# Reshaping a minibinder for a Shouchella ABC transporter ATP-binding protein

The starting design was a helical minibinder of 63 residues, lying with its first two helices against an ABC transporter ATP-binding protein from Shouchella.

Target: MKAIETVDLTKHYSTHIAVNQLNLSIKEGELFALLGLNGAGKTTVINMLTTVLSPTSGEATIHHVSIQTNPQQIKPLIGVSPQESAVAPNLTVKENILLLATIYGASNKEATKQCNQILLQLDLQKERTKKAKHLSGGMMRRLSMGMALVTKPNVLFLDEPTAGVDVIARRELWNVINELKGSMTIVLTTHHMEEADALADRVGIMANGQLIKTGTPAELKKQKHTHSLEDAFVSFVQLEEGYE

Starting binder: DEEEERVREVIEKIIKQIKGNLDVSHMEIIFYYFKLKYGDNPSLLELVLKLLIKYYRKSKKRK

Here is the predicted structure of the unmutated complex.
């Protein structure tokens, strides 16, 4: 079953084409990584799929629900952890999760139950009474991810989930993401080739607003006869740019 | 209407939860999540903003 499908999904800004005729298919339960340099169009794709941004043309569905004709039906299916962590800095870890549970209509009892479950998933139970501003960068990213889980989404969008964190914190975030893979569809964006290689079931290489190639990390490396996804990425992007 | 009353109730619960600790950064985060939930209903988002500003002003007077 397909969790996400796009047909010529396009976004124009005045004189700039941010996403150009994107055709993408993601299966239920799959972790799919959009891999590309900054400015490739990754966040614009996430914003269209999450109904934050209307497409200029083309179509997309999430669990067979159109983002254009039924955006209100999309919202309960998805969770979003944005590139900049959307956490309230002077509220505690617990208070941030309860804030979002309350926004989505949970009773006090339901919100507390959700909070306890999410803290366990994120390995943040010891930090529950700590103000978010005192968290490490990696812990703050985990909290942002946890707030995206409050609605128990079918599809979780993670926009650059490990950007700006150190290597140890990145590995801790990878462990959390891997634990989530078994329970939902995950779409993540990244410009870190090692992250896509480590986490993704399939990778979509983006450059200049276009999806150039999709495949497993192993398939992409084999196709370009490389040992690293970074070398494969460079080869795919250089060929598309016409340097070859 | 029913959605407007629901929004008022939710914001009152949030203000109670944070015990008046409402600053500009918290207003931005709260509004972001309301926009994520209600993004294509500008009248509800306007109501959210009005209520947040109202409670922010009350918070400043008490402090």
């Amino acid at each position: 079953m397909k969790a996400i499908e796009t047909v010529d999904l396009t976004k124009h800004y005045s004189t700039h084409i941010a996403v150009n005729q994107l055709n993408l298919s993601i299966k239920e339960g799959e972790l799919f990584a959009l891999l590309g340099l900054n400015g490739a169009g990754k966040t614009t794709v996430i914003n269209m799929l999450t109904t934050v941004l209307s497409p200029t043309s083309g179509e997309a569905t999430i669990h067979h629900v159109s983002i254009q004709t039924n955006p209100q039906q999309i919202k309960p299916l998805i969770g979003v952890s944005p590139q900049e962590s959307a956490v309230a800095p002077n509220l505690t870890v617990k208070e941030n999760i309860l804030l979002l549970a309350t926004i989505y209509g949970a009773s006090n009892k339901e919100a507390t139950k959700q909070c306890n479950q999410i803290l366990l998933q994120l390995d943040l139970q010891k930090e529950r009474t700590k103000k978010a501003k005192h968290l490490s960068g990696g812990m703050m990213r985990r909290l942002s991810m946890g707030m995206a889980l409050v609605t128990k989404p079918n599809v979780l969008f993670l926009d650059e989930p490990t950007a700006g964190v150190d290597v140890i914190a990145r590995r801790e975030l990878w462990n959390v993401i891997n634990e989530l893979k078994g329970s939902m569809t995950i779409v993540l964006t990244t410009h870190h080739m090692e992250e896509a290689d480590a986490l993704a079931d399939r990778v979509g290489i983006m450059a200049n607003g276009q999806l150039i190639k999709t495949g497993t990390p192993a398939e992409l490396k084999k196709q370009k006869h490389t040992h690293s996804l970074e070398d494969a990425f460079v080869s795919f992007v250089q060929l598309e740019e016409g340097y070859e | 209407d029913e959605e407007e009353e629901r929004v008022r109730e939710v914001i009152e619960k949030i203000i109670k939860q944070i015990k008046g600790n409402l600053d500009v950064s918290h207003m931005e985060i709260i509004f972001y999540y309301f926009k994520l939930k209600y993004g294509d209903n500008p009248s509800l988002l306007e109501l959210v903003l009005k209520l947040l500003i109202k409670y922010y002003r009350k918070s400043k007077k008490r402090k």

Binder helix 1 rested on target L91, L99, T102 and I103. Helix 2 followed the target's A86–L91 loop, with binder Y33 reaching target L100 and M147. Every structure and binding outcome here came from computation rather than experiment.

## I14V, I18F, I29T and L36I

Swapped into the starting design, I14V, I18F, I29T and L36I severely impaired predicted binding. All the original residues had made nonpolar contacts, including binder I14 with target L99 and I103, and binder L36 with target V80. The variant could not be placed reliably, leaving the cause unresolved.

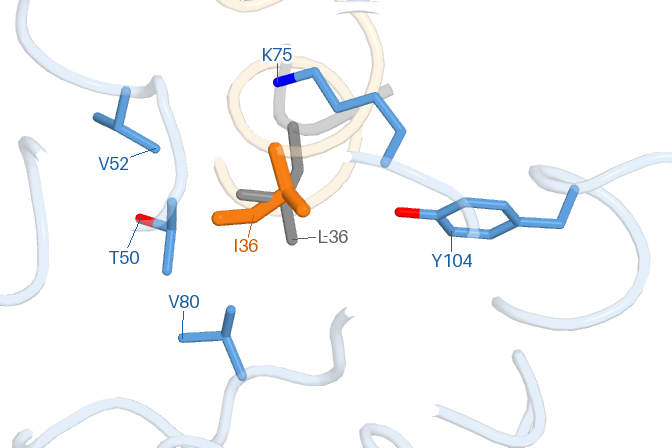
L36I near target K75, V80 and Y104, with the old side chain gray, the new one orange and target residues blue. Only one of the repeated predictions is pictured each time, with dashes for its possible hydrogen bonds; only those that persist from model to model count as bonds in the text.

## I14E, D23Y and K37E

With I14E, D23Y and K37E, modelled binding came out far weaker than for the starting design. No dependable pose emerged, but charge at binder position 14 would plausibly be costly against target L99 and I103. Glutamate also cannot replace lysine as a side-chain donor to the target's I103 backbone.

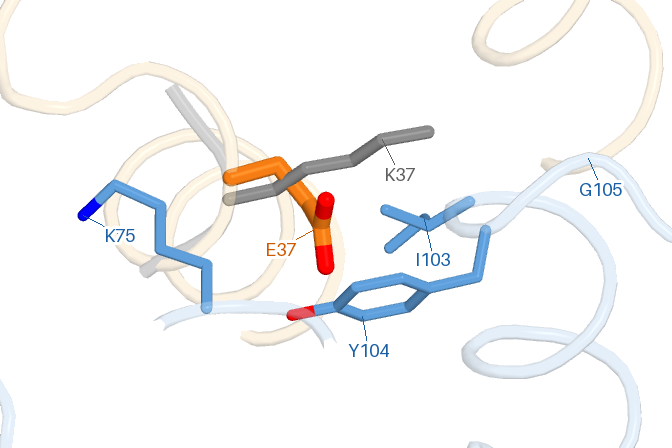
K37E laid onto the starting pose, near target K75, I103 and Y104.

## I29L, F34N, K37A and D40P

The computed effect of I29L, F34N, K37A and D40P on the starting design was strongly unfavorable. Binder F34 and K37 had engaged target I103, and binder D40 had hydrogen-bonded to target Q72. Losing those side chains may have loosened this end, though the new arrangement was uncertain.

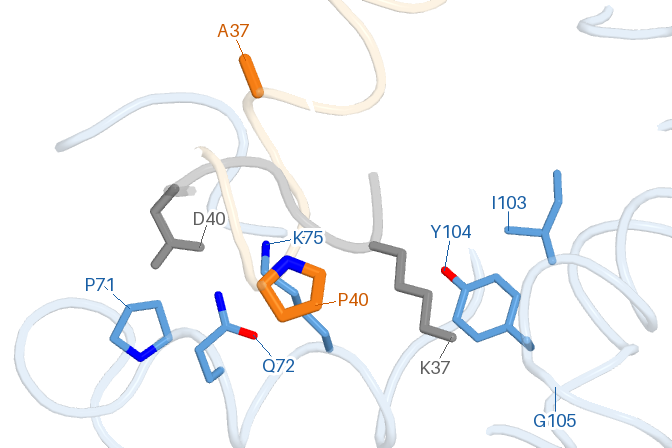
D40P and K37A laid onto the starting pose, near target P71, Q72, I103 and Y104.

## I29F, Y32F, F34W and D40V

As a result of I29F, Y32F, F34W and D40V, predicted affinity fell far below the starting design's. Binder I29 had fitted against target A86–A88, and binder F34 against target I103. Bulkier replacements might have crowded these sites, but there was no trustworthy pose to check.

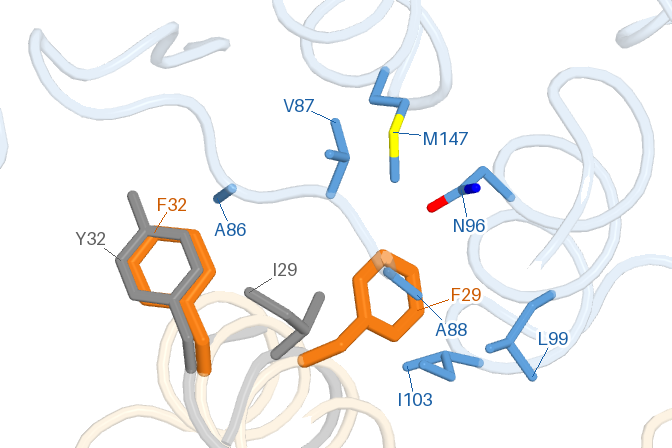
I29F and Y32F near target A86, V87 and A88.

## Y33K and D40N

Incorporating Y33K and D40N into the starting design was predicted to reduce affinity sharply. Binder Y33 had combined a hydrogen bond to the target's A86 backbone with packing against target L100 and M147. Lysine probably suited that greasy site poorly, although the variant's placement was unresolved.

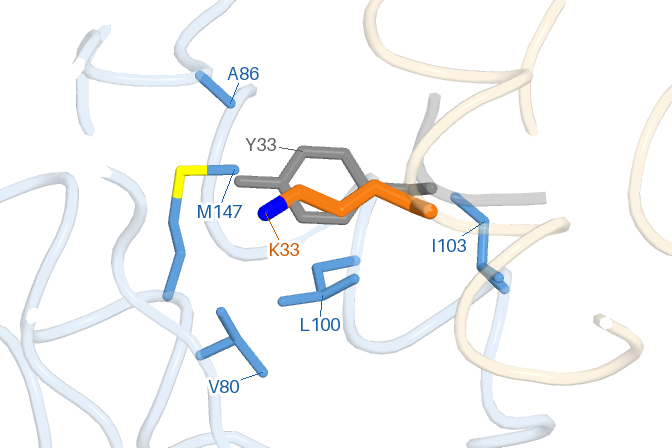
Y33K near target A86, L100 and M147.

## N21M, I30L, Y33H and F34D

Introduced together, N21M, I30L, Y33H and F34D greatly impaired modelled binding, so the starting design remained the current lead. Again no convincing pose emerged. Histidine lacks tyrosine's reach, and aspartate put charge where a ring had met target I103; either could have hurt.

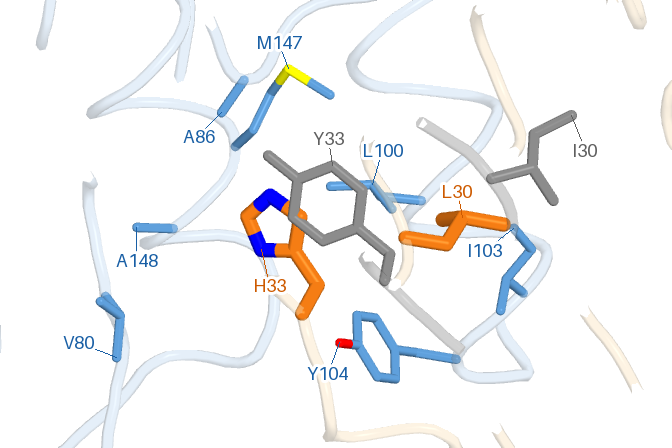
Y33H and I30L near target A86, L100, I103 and M147.

## K37L and K50N

With K37L and K50N, predicted binding came out far stronger, and this variant became the current lead. Binder L37 gave up lysine's hydrogen bond to target I103, kept contact with target Y104, and engaged target K75 through packing and a backbone hydrogen bond. Binder V10 eased away from target T102.

Binder position 50 had no lasting target contact before or after. A better nonpolar fit at 37 was therefore the likelier explanation, though the changes were never separated.

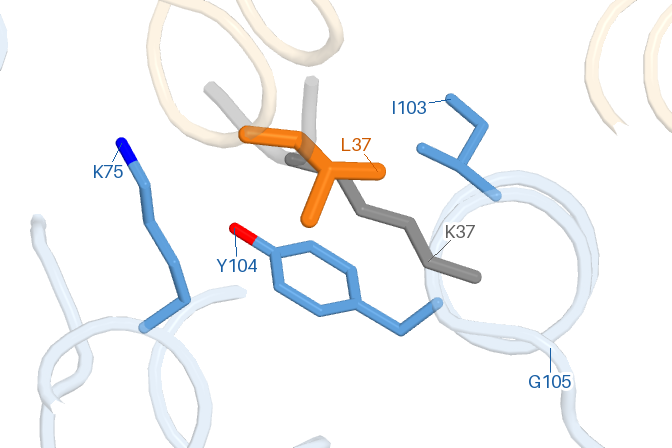
K37L near target K75, I103 and Y104.

## V10T, N21K, H26T and I30T

The computed effect of V10T, N21K, H26T and I30T was favorable, and all were carried forward. Binder T10 settled against target T102, and binder K21 formed a new salt bridge with target E95. These gains may have outweighed the losses: binder T26 retained target L91 but shed histidine's contacts with A88 and N90, while binder T30 only grazed target L99.

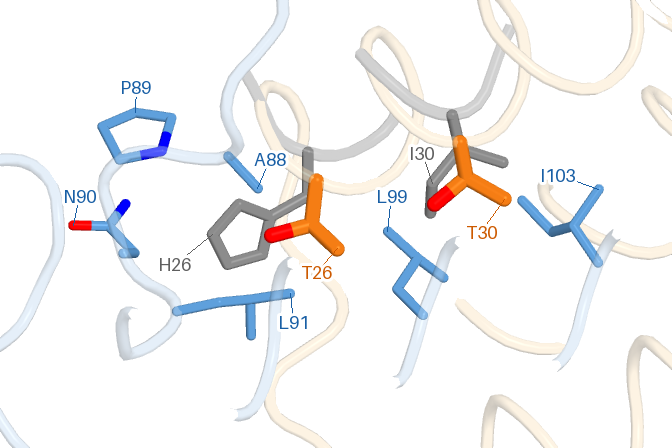
H26T and I30T near target A88, N90, L91 and L99.

## Y32W and F34I

As a result of Y32W and F34I, predicted affinity decreased, and the current lead stood. Binder W32 still met target P82 and A86, and binder I34 still met target I103. Among several shifts elsewhere, binder D40 lost target P71 and Q72, suggesting that the new shapes altered how the binder sat.

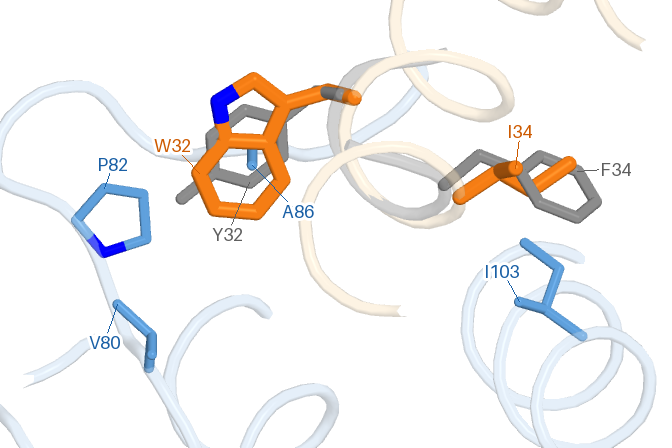
Y32W and F34I near target P82, A86 and I103.

## K21L, D23E and L36M

Incorporating K21L, D23E and L36M was predicted to reduce affinity greatly, so none was kept. Binder E23 preserved the hydrogen bond to target N90, and binder M36 the backbone bond to target K75. Leucine could not sustain the salt bridge to target E95, a possible contributor, but binder D40 also slipped off target P71.

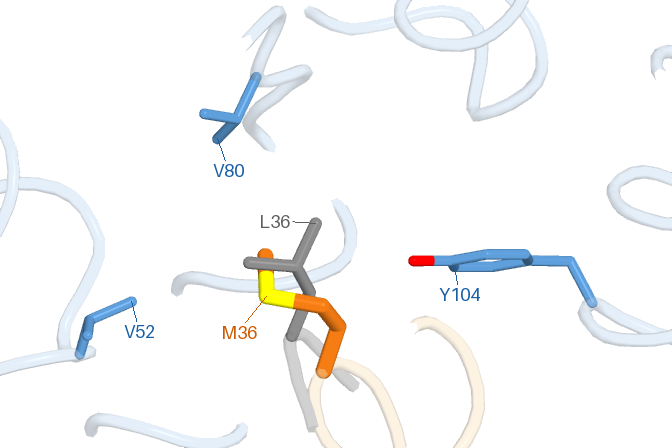
L36M near target V52, V80 and Y104.

## K13R, Q17V and L36R

Swapped into the current lead, K13R, Q17V and L36R boosted modelled binding and were retained. Binder R13 kept lysine's contacts with target T102 and A106 while adding S107 and a hydrogen bond to N108. Binder V17 exchanged glutamine's bond to target T102 for packing against L98.

Binder R36 kept the backbone bond to target K75, lay against V80 and hydrogen-bonded to T50. Arginine's long stem and polar tip plausibly suited both edges of the interface.

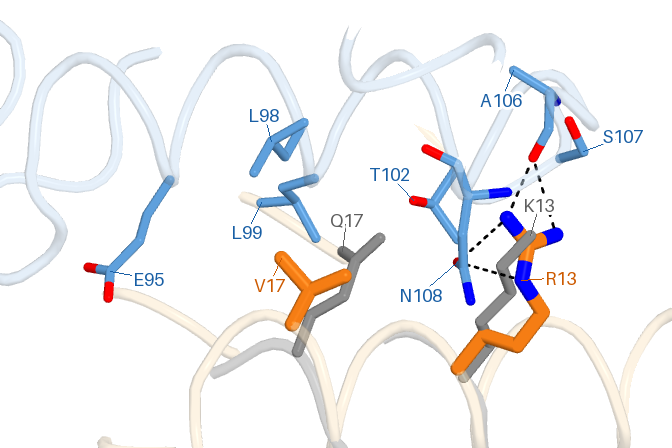
K13R and Q17V near target L98, T102, A106, S107 and N108.

## R13I and I18R

With R13I and I18R, computed binding came out weaker than for the current lead, which stayed. Binder R18 kept target L91 and gained a salt bridge to E95. That apparently could not compensate for binder I13 losing the target's A106–N108 stretch, or binder I14 and V17 losing target I103 and L98, respectively.

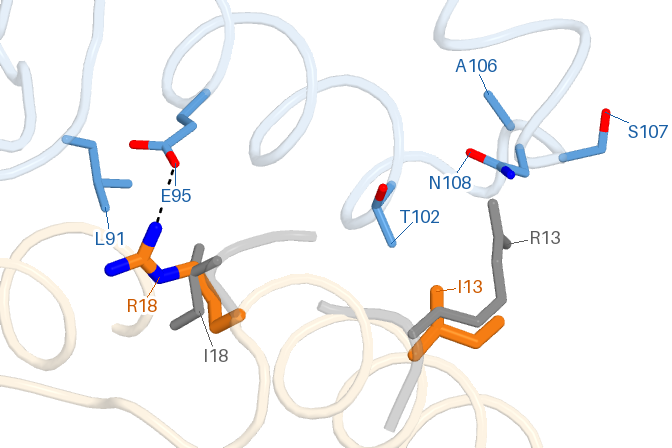
R13I and I18R near target L91, E95, T102 and N108.

## E9K, S25E and R62N

The predicted effect of E9K, S25E and R62N was essentially null, leaving the current lead in place. Binder positions 9 and 62 had no persistent target partners in either form. Binder E25 stayed against target P89 without serine's hydrogen bond to N90, suggesting that bond was dispensable.

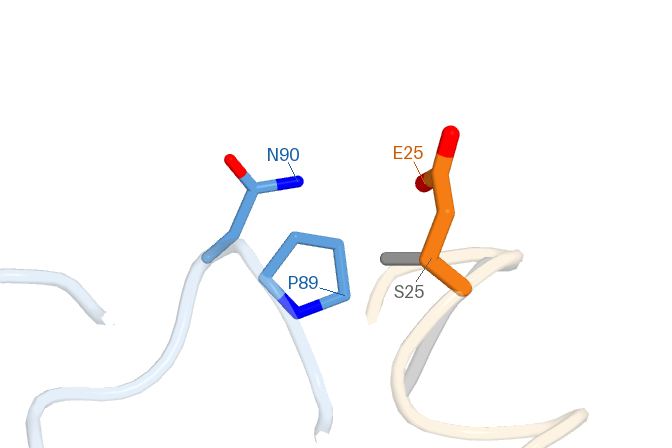
S25E near target P89 and N90.

## E9K, S25E and I29V

After E9K, S25E and I29V, modelled affinity roughly held, and the current lead was unchanged. Binder E25 again lacked the bond to target N90. Binder V29 covered target A86–A88 as isoleucine had, so a smaller beta-branched hydrophobe seemed sufficient.

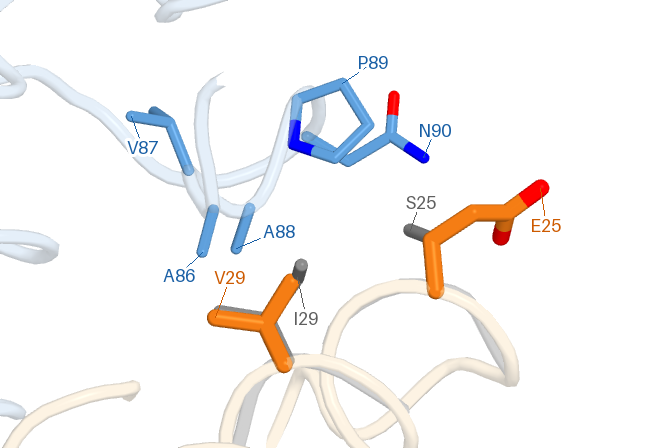
I29V and S25E along target A86–N90.

## R13Q, V17P, S25D and R36Q

Incorporating R13Q, V17P, S25D and R36Q was predicted to reduce affinity, and the variant was dropped. Binder Q13 kept target T102 and N108 but lost A106 and S107, while binder Q36 lost target T50 and V80. Binder P17 gave up target L98 and, lacking a backbone NH, may also have disturbed helix 1.

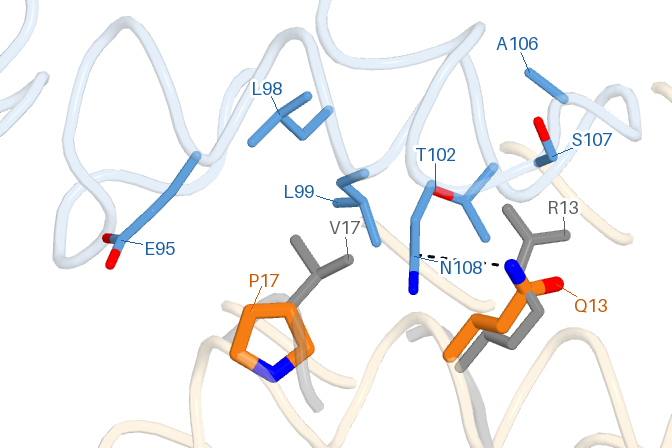
R13Q and V17P near target E95, L98, T102 and N108.

## T10V, R13S, V17H and I29L

Placed in the current lead, T10V, R13S, V17H and I29L severely impaired predicted binding. Of arginine's partners, binder S13 retained only target N108, and binder D23 and S25 lost contacts with target N90. Yet binder H17 gained hydrogen bonds to target T102 and N108, and binder V10 and L29 kept their partners, so the contacts did not fully explain so large a drop.

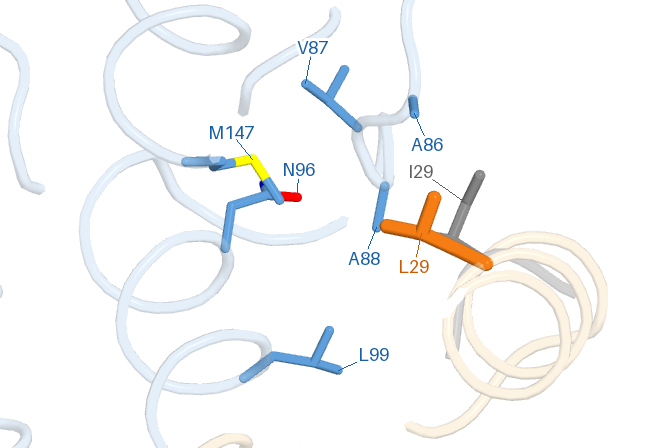
I29L near target A86, V87 and A88.

## The final design and what the target favors

The best design was the variant that added K13R, Q17V and L36R to the earlier K37L, K50N, V10T, N21K, H26T and I30T. Its predicted binding was far better than the starting design's, with a confidently modelled interface.

Final binder: DEEEERVRETIERIIKVIKGKLDVSTMEITFYYFKRLYGDNPSLLELVLNLLIKYYRKSKKRK

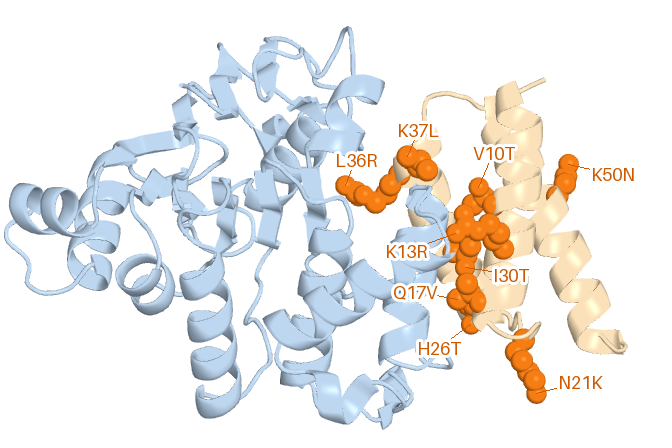
The final complex, with the target pale blue, the binder pale orange and side chains that differ from the start as orange spheres.

The predictions favored a largely nonpolar center: binder I14, V17 and I18 against target L91, L98, L99 and I103; isoleucine or valine at binder 29 against target A86–A88; and binder Y33 between target A86, L100 and M147. Binder F34 and L37 extended this patch over target I103 and Y104.

Around it, they favored polar reach: arginines at binder 13 and 36 toward target N108 and T50, with binder D23 and D40 bonding to target N90 and Q72. Lysine at binder 21 also appeared useful, although its salt bridge was not among the final model's steady contacts.

They disfavored variants that put charge at binder 14, 33 or 34, replaced binder Y33, or shortened binder R13. Because changes always came in groups, these preferences remain inferences, and a new hydrogen bond or salt bridge was no guarantee of better predicted binding when established contacts were lost alongside it.